# Interface mutations in a minibinder for a Sphingomonas MPN domain protein

A phenylalanine sits on a helix of the target, an MPN domain-containing protein from Sphingomonas, amid proline, leucine, histidine and several basic side chains. This study follows variants of an 80-residue minibinder modelled against that surface. All structures and binding outcomes described here are computed predictions, not measurements.

The target sequence, possibly one domain of a larger protein: MSVTISSEVLTQLVAAADASLYSEICGLLFGAQGRIEAAAACANVAADPARTFEIDPKALFAAHRRARGGGLAVIGHYHSHPSGLPIPSPRDAAQAMGDGAVWVILGRSTARAWRSVEAGAFVEEAIERTQGPSDNVQRLVGDVS

The starting binder: QSTKQQVKNLKQSLKNFKHVKLIVQDKIGRVKAARAAAPSEEKTQDIKNLKELLAEVKQEIIETKVDLKRKQAQLARENS

Backbone model:
């Protein structure tokens, strides 16, 4: 299985993750099954952002309202591991709900994609880069950084 | 997007919102315990803000369930 994403969007996500040396970044992914069409940066509101992430719930609400109003569906999220690998951590597994969402995990200058298939379980999906036009990463309501 | 895909997306959103609800409820419980141990106006305001957020996620769950029911009925009509 694979997931497509524009090379421009993926490059921006990797660069943002690399620039955050000590804290996890996160954001939302939009599109359709197997196709990431846009991404939006969200504030990481976790109490310990060096070790975990939490997407600001207000950003999640805004994204879903946009989708109901005719915008792209929310299909998953991305987050970074500043000192780790682009693979699900035990904490990531504890948060995986088996909802079919795509998780893009960013390591140092790397990215891998995973799909939440069952509670605590992931299947890796190959990232296919596309060269078409894409939206830049947008900030959502609630982003204060 | 097909009606079938829209139903799948709404089910995914519903799972996500239910998870957020549990997280917010846990935070409320933890801040209440911290306030009981060391009272402060900051903690009282935090609890108020979290309760407002809880009400918002509950509303999103309600709206998502309504949309899901509507789309499931549409899908059933398309399949008959």
């Amino acid at each position: 299985m694979s997931v497509t994403i524009s090379s421009e969007v993926l490059t921006q996500l990797v660069a943002a993750a690399d620039a955050s040396l000590y804290s996890e970044i996160c954001g939302l992914l939009f599109g359709a099954q197997g196709r990431i069409e846009a991404a939006a940066a969200c504030a990481n509101v976790a109490a310990d952002p060096a070790r975990t992430f939490e997407i600001d719930p207000k950003a999640l609400f805004a994204a879903h309202r946009r989708a109901r109003g005719g915008g792209l569906a929310v299909i998953g999220h991305y987050h970074s591991h500043p000192s780790g690998l682009p693979i699900p951590s035990p904490r990531d597994a504890a948060q995986a709900m088996g909802d079919g969402a795509v998780w893009v995990i960013l390591g140092r200058s790397t990215a891998r994609a995973w799909r939440s298939v069952e509670a605590g379980a992931f299947v890796e999906e190959a990232i296919e880069r596309t060269q078409g036009p894409s939206d830049n990463v947008q900030r959502l309501v609630g982003d204060v950084s | 997007q097909s009606t079938k895909q829209q139903v799948k997306n709404l089910k995914q959103s519903l799972k996500n919102f239910k998870h957020v609800k549990l997280i917010v409820q846990d935070k409320i419980g933890r801040v209440k315990a911290a306030r009981a141990a060391a009272p402060s106006e900051e903690k009282t305001q935090d609890i108020k803000n979290l309760k407002e957020l809880l009400a918002e996620v509950k509303q999103e769950i309600i709206e998502t369930k309504v949309d899901l029911k509507r789309k499931q009925a549409q899908l059933a009509r398309e399949n008959s």

In the starting model, binder Phe17 on helix 1 and Leu53, Glu56, Val57 and Glu60 on helix 2 surround target Phe61. Glutamates on the binder's second helix pair with target Lys58, Arg65 and Arg68, while binder Lys27 pairs with target Glu54. Each variant is made from, and compared with, the best design so far, called the parent.

## 1. p.Glu63Asp + p.Asp67Glu

Two acidic residues on binder helix 2 exchange lengths. In the parent, Glu63 forms a salt bridge with target Arg68, which Asp67 only grazes. The variant comes out ahead in the prediction and becomes the parent. Glu67 now rests against the arginine and Asp63 hardly reaches it. The longer side chain may be better placed at position 67, although neither mutation is tested alone.

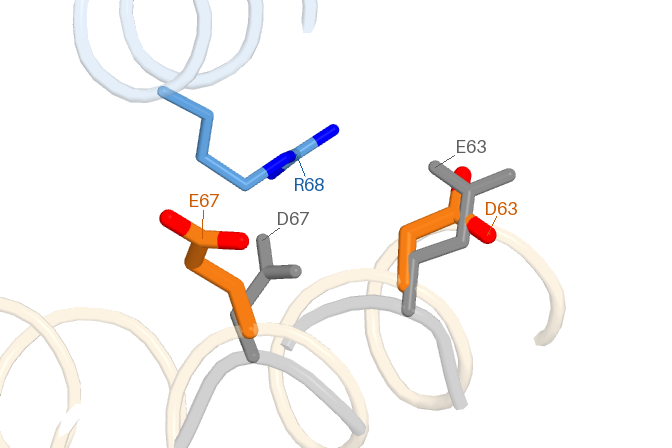
The p.Glu63Asp + p.Asp67Glu mutations beside target Arg68, with old side chains in gray, new ones in orange and target residues in blue. Dashes in these pictures mark polar contacts in a single prediction; some don't hold up in repeat predictions, and the text doesn't count them.

## 2. p.Ile23Thr

Binder Ile23, on helix 1, lies just within reach of target Glu54 and Gln95. With threonine in its place, predicted binding is improved, and the mutation is carried forward. Thr23 keeps only a faint contact with Glu54. The contacts explain little, though a smaller, polar residue may suit this polar edge of the site.

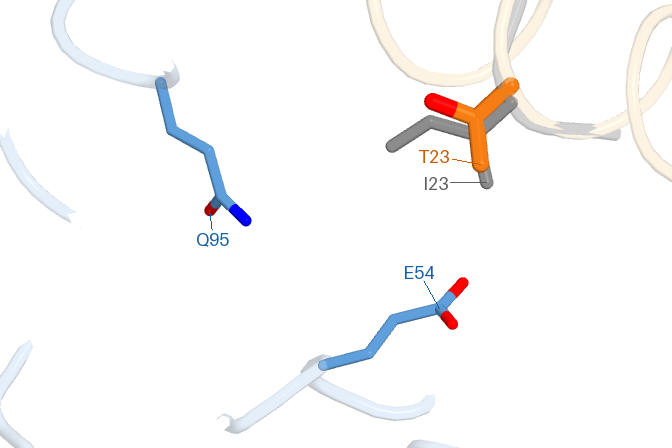
The p.Ile23Thr mutation with target Glu54 and Gln95.

## 3. p.Val57Ala

Alanine replaces binder Val57, which lies against target Phe61 from helix 2. Predicted affinity falls, and the parent is retained. Ala57 still meets the ring, but binder Phe17 loses target Leu60, and packing against target Ala73 and Arg65 also lapses. Valine's branched side chain probably fills space that supports the surrounding interface.

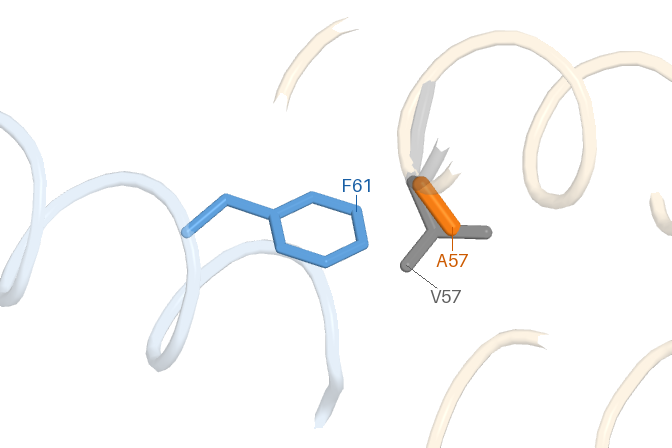
The p.Val57Ala mutation next to target Phe61.

## 4. p.Gln1His + p.Glu56Leu

At the binder's N terminus, Gln1 hydrogen-bonds to the backbone of target Gly31; on helix 2, Glu56 pairs with target Lys58 and leans on Phe61. The double variant scores far below the parent. His1 merely brushes target Gly31 and Ala73, while Leu56 keeps the ring contact but cannot form a salt bridge. Either lost polar interaction could contribute.

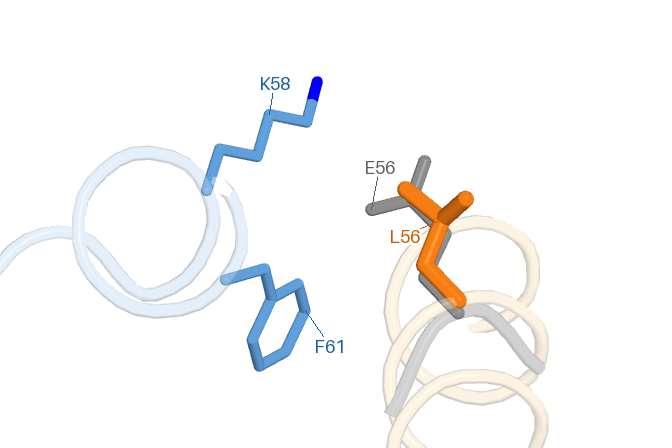
The p.Glu56Leu mutation with target Lys58 and Phe61.

## 5. p.Glu60Phe + p.Ser80Asn

Binder Glu60, on helix 2, lies against target Phe61 and Arg65 and forms salt bridges with Arg65 and Arg68. The binder's terminal Ser80 has no lasting target contact. Together, the mutations are predicted to be very harmful. Phe60 touches target Phe61, His64, Arg65 and Arg68, and Asn80 stays free, but binder Leu10 and Ser13 lose their packing against Arg68 and His64, respectively. The bulky ring may displace helix 1 as well as removing the salt bridges, though its effect is not isolated.

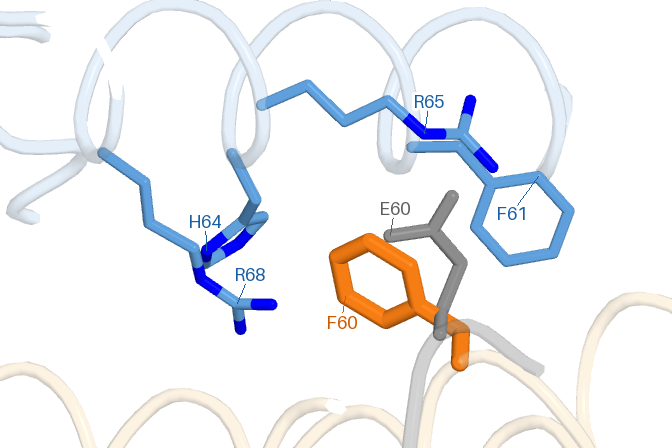
The p.Glu60Phe mutation among target Phe61, His64, Arg65 and Arg68.

## 6. p.Glu60Ser

The same binder glutamate, in contact with target Phe61, Arg65 and Arg68, now becomes serine. Predicted affinity rises, making this variant the new parent. Ser60 touches only Phe61, and the binder shifts: its Asn16 settles against target His64 and its Phe17 reaches both arginines, while contacts with target Gly31, Ala73 and Asp99 disappear. A small residue here seems to leave room for helix 1 to engage the target helix, which may outweigh the lost salt bridges.

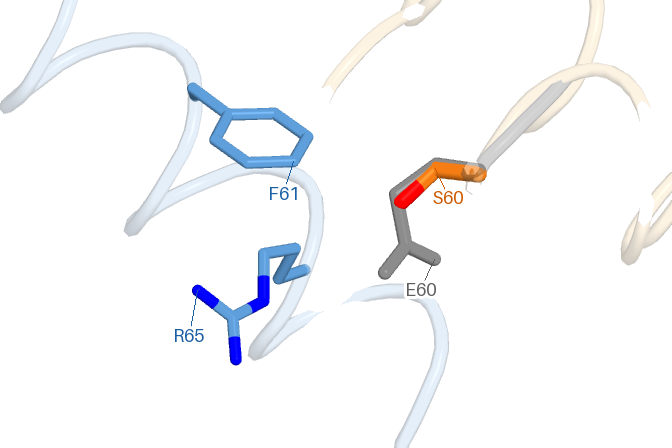
The p.Glu60Ser mutation with target Phe61 and Arg65, the old binder superimposed on the new pose.

## 7. p.Ser13Asp

Aspartate replaces Ser13 on binder helix 1, which only skims target Arg68. Predicted binding is essentially unchanged, so the parent stands. Asp13 makes fuller contact with the arginine, but binder Leu10 loses it, and binder His19 parts from target Met97. The gain and losses may cancel.

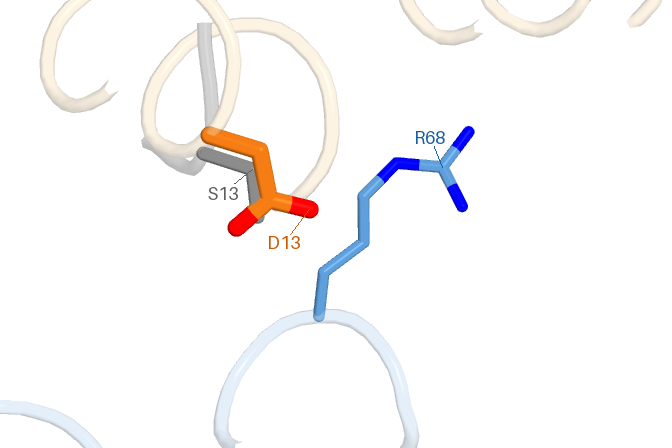
The p.Ser13Asp mutation beside target Arg68.

## 8. p.Glu56Pro

In the current parent, binder Glu56 touches target Phe61 without its earlier salt bridge. Proline at this position is predicted to be harmless, but brings no advantage and is not adopted. Pro56 also meets the ring, suggesting that its carbons can stand in for those of glutamate. Such tolerance is unusual, since proline tends to disturb helices.

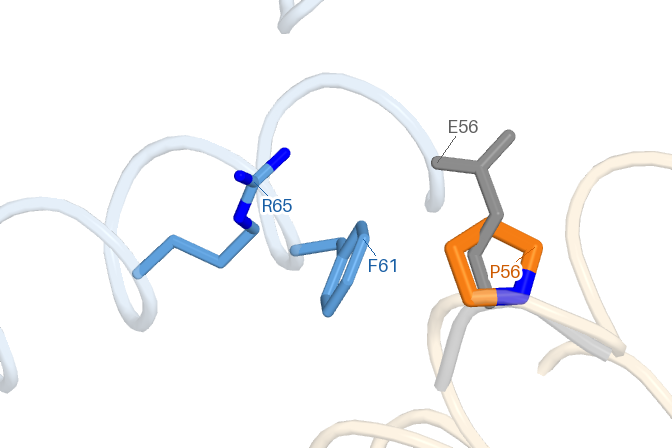
The p.Glu56Pro mutation with target Phe61 and Arg65.

## 9. p.Arg30Met + p.Asp63Ala

Arg30 on binder helix 1 forms a salt bridge with target Glu54, whereas Asp63 on helix 2 now has no stable partner on the target. This variant comes out behind in the prediction. Met30 makes no lasting contact, Ala63 grazes target Arg68, and binder Thr23 replaces Lys27 against target Pro57. The missing charge pair is the likelier cause, although the two mutations are not separated.

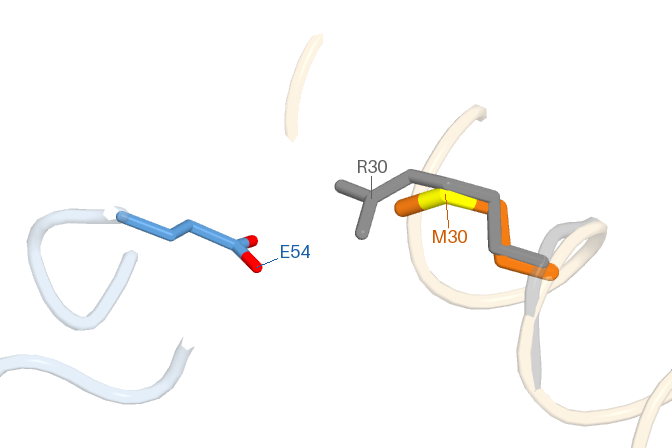
The p.Arg30Met mutation with target Glu54.

## 10. p.His19Tyr

Binder His19, on helix 1, rests against Met97 in a target loop. The tyrosine variant scores about level with the parent, which is kept. Tyr19 retains Met97 and adds target Leu60, while binder Thr23 gains target Pro57. There appears to be room for a larger ring, but the added contacts bring no evident benefit.

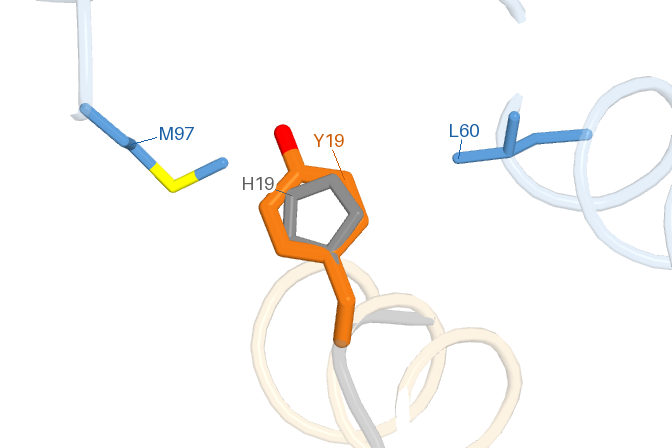
The p.His19Tyr mutation with target Leu60 and Met97.

## 11. p.Leu53Trp

Leu53 on binder helix 2 nestles against target Pro57, Lys58 and Phe61. With tryptophan there, predicted binding is sharply reduced. The variant cannot be placed reliably on the target, so its contacts are unknown. The large, rigid indole plausibly exceeds the space that leucine occupies.

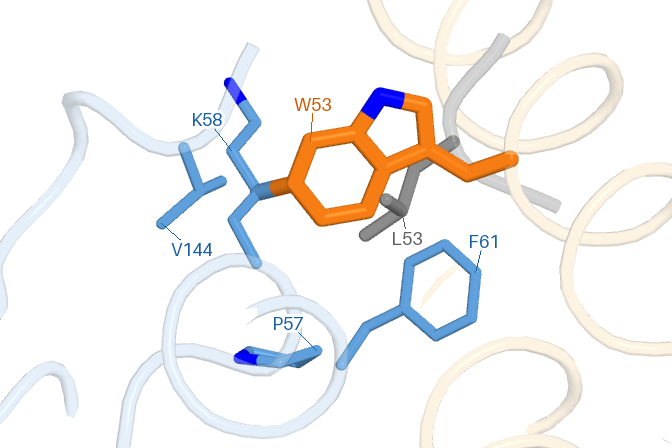
The p.Leu53Trp mutation with target Pro57, Lys58, Phe61 and Val144.

## 12. p.Asp63Ser

Serine replaces binder Asp63, a helix 2 residue with no persistent target contact. The prediction is about the same as for the parent, and aspartate stays. Ser63 makes only glancing contact with target Arg68, which suggests that the negative charge here is dispensable in this pose.

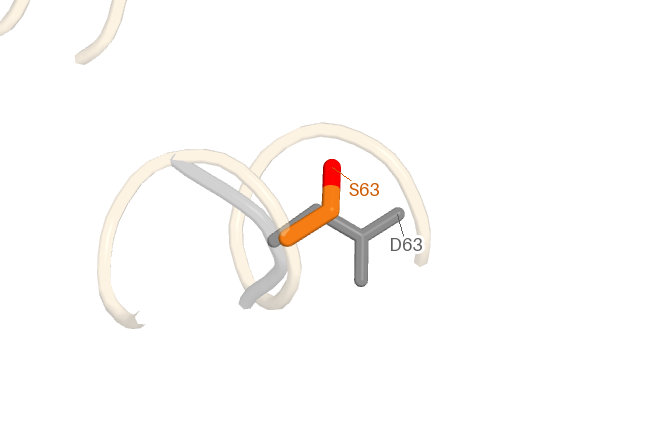
The p.Asp63Ser mutation, with no target residue near enough to be drawn.

## 13. p.His19Leu + p.Val57Tyr

Both binder helices change, at His19, which contacts target Met97, and at Val57, which contacts target Phe61. The variant comes out far behind in the prediction, and no dependable binding arrangement emerges. Tyrosine may be too large for a position where alanine seems too small, but a contribution from Leu19 cannot be excluded.

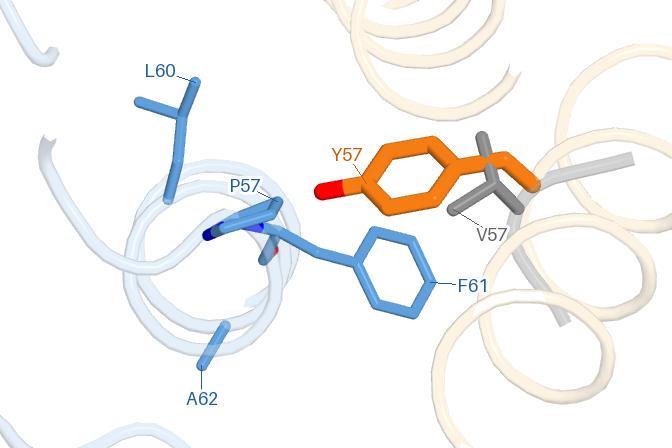
The p.Val57Tyr mutation with target Pro57, Leu60, Phe61 and Ala62, the variant superimposed on the parent's pose.

## 14. p.Glu56Asn

Binder Glu56, lying against target Phe61, becomes the shorter, neutral asparagine. Predicted affinity falls steeply, and the binder's placement becomes uncertain. Asparagine offers an aromatic ring less nonpolar surface than glutamate or proline, which may matter more than charge, given that uncharged proline is tolerated.

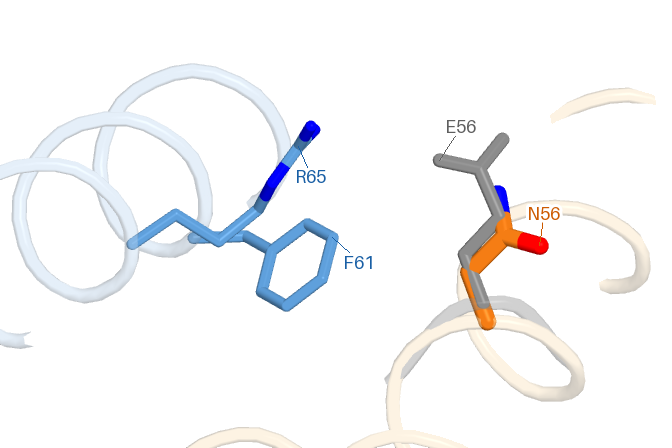
The p.Glu56Asn mutation with target Phe61 and Arg65, the variant overlaid on the parent's pose.

## 15. p.Glu56Gly

Glycine removes the side chain with which binder Glu56 meets target Phe61. This variant scores far below the parent. Gly56 has no stable target contact, and the binder shifts, separating its His19 from target Met97 and its Lys27 from target Pro57. Packing at position 56 probably helps hold the pose, although it may not suffice, since the earlier leucine-containing variant keeps that contact and still fares poorly.

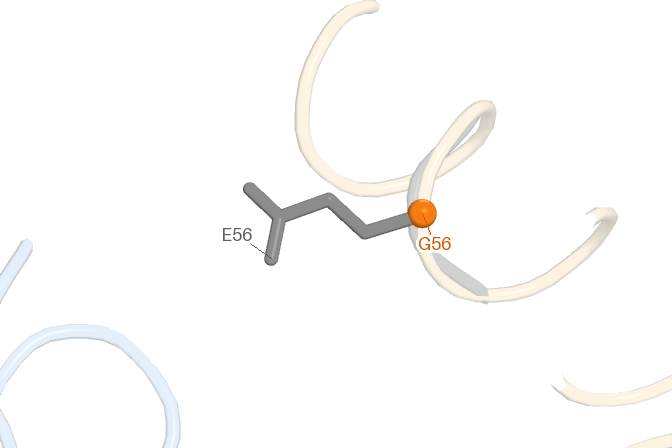
The p.Glu56Gly mutation, with the old binder overlaid on the new pose and no target residue close enough to appear.

## 16. p.Phe17Glu + p.Val57Glu

Glutamate replaces both binder Phe17, which spans target Phe61, His64, Arg65 and Arg68, and binder Val57, which adjoins Phe61. Predicted binding is greatly reduced. The binder adopts a different pose, with Glu17 disengaged and Glu57 forming a salt bridge to target Arg68. Despite the nearby positive charges, Phe61 probably needs nonpolar cover; each mutation's share of the loss is unknown.

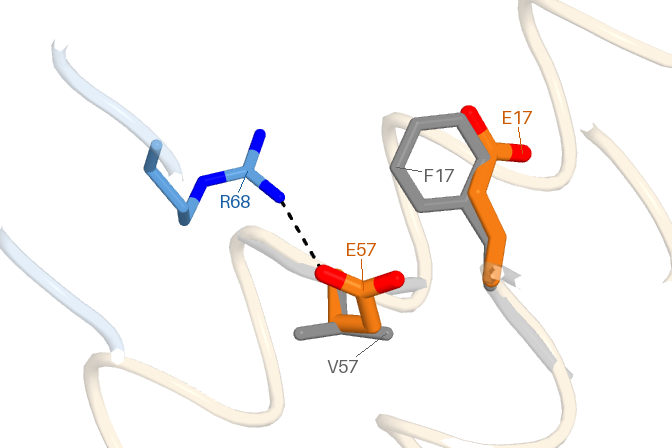
The p.Phe17Glu + p.Val57Glu mutations with target Arg68, the old binder superimposed on the new pose.

## 17. p.Asn16Gln

Asn16 on binder helix 1 lies against target His64 and hydrogen-bonds to it. Lengthening it to glutamine is predicted to be harmful. Gln16 keeps the hydrogen bond and reaches target Leu60 and Met97, but the pose moves. Binder Gln12 and Ser13 gain target Asp99 and His64, respectively, while binder Phe17 loses both arginines and binder Val20 loses Leu60. The extra methylene appears to trade central packing for less useful contacts.

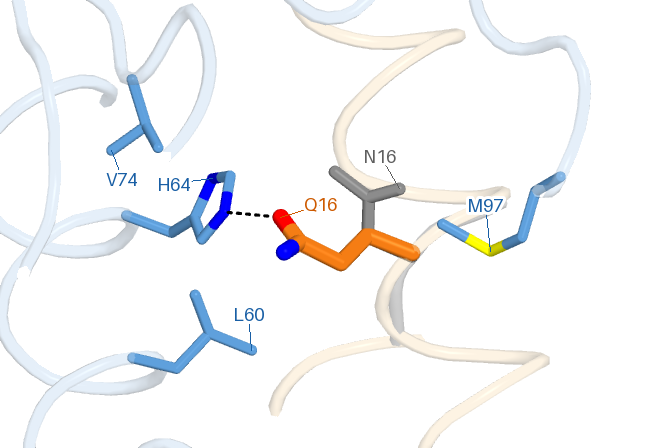
The p.Asn16Gln mutation with target Leu60, His64, Val74 and Met97, the old binder overlaid on the new pose.

## 18. p.Phe17Met + p.Thr64Ile

Binder Phe17 covers target Phe61, His64, Arg65 and Arg68, while Thr64 on binder helix 2 just reaches Arg68. With methionine and isoleucine in their places, the variant scores below the parent. Met17 retains only Phe61 and His64, and Ile64 meets Arg68 as binder Leu10 loses it. New salt bridges, from binder Glu56 to target Arg65 and from binder Glu67 to Arg68, do not make up the difference. A flexible methionine may be a poor substitute for the broad ring, though isoleucine could also contribute.

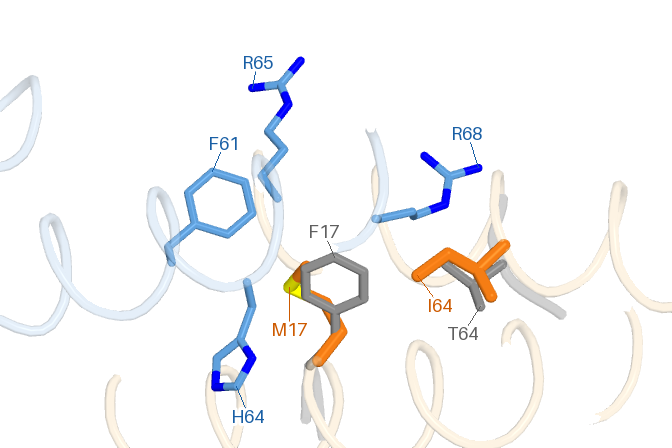
The p.Phe17Met + p.Thr64Ile mutations with target Phe61, His64, Arg65 and Arg68.

## The resulting design and the preferences of the site

The best design is variant 6, which carries p.Ile23Thr + p.Glu60Ser + p.Glu63Asp + p.Asp67Glu. It comes out far ahead of the starting binder in the prediction, and its interface is modelled with confidence.

Its sequence: QSTKQQVKNLKQSLKNFKHVKLTVQDKIGRVKAARAAAPSEEKTQDIKNLKELLAEVKQSIIDTKVELKRKQAQLARENS

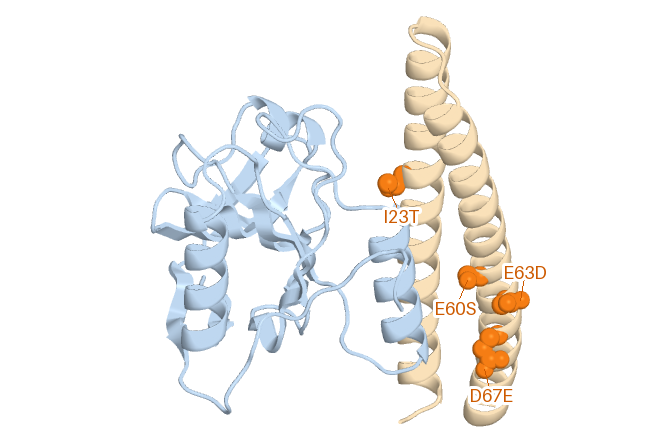
The whole final complex, with the target in pale blue, the binder in pale orange and side chains that differ from the start as orange spheres.

The predictions favor a closely fitted, largely nonpolar surround for target Phe61. On the binder, this means an aromatic ring at position 17, moderately sized aliphatic residues at 53 and 57, and a small residue such as serine at 60. Binder Val20 completes the patch but is not itself tested. Position 56 accepts glutamate or proline, both of which touch the ring, but not asparagine or glycine.

Around this center, the favored binder has asparagine at 16 to hydrogen-bond with target His64, threonine at 23, and basic residues at 27 and 30 facing target Glu54. Binder positions 13, 19 and 63 each tolerate the substitution tested alone. The predictions argue against large aromatic residues at 53 and probably at 57 and 60, against shrinking position 57 to alanine, and against making 17 and 57 both acidic. Across the series, they favor preserving the fit around target Phe61 over adding salt bridges to the neighboring arginines.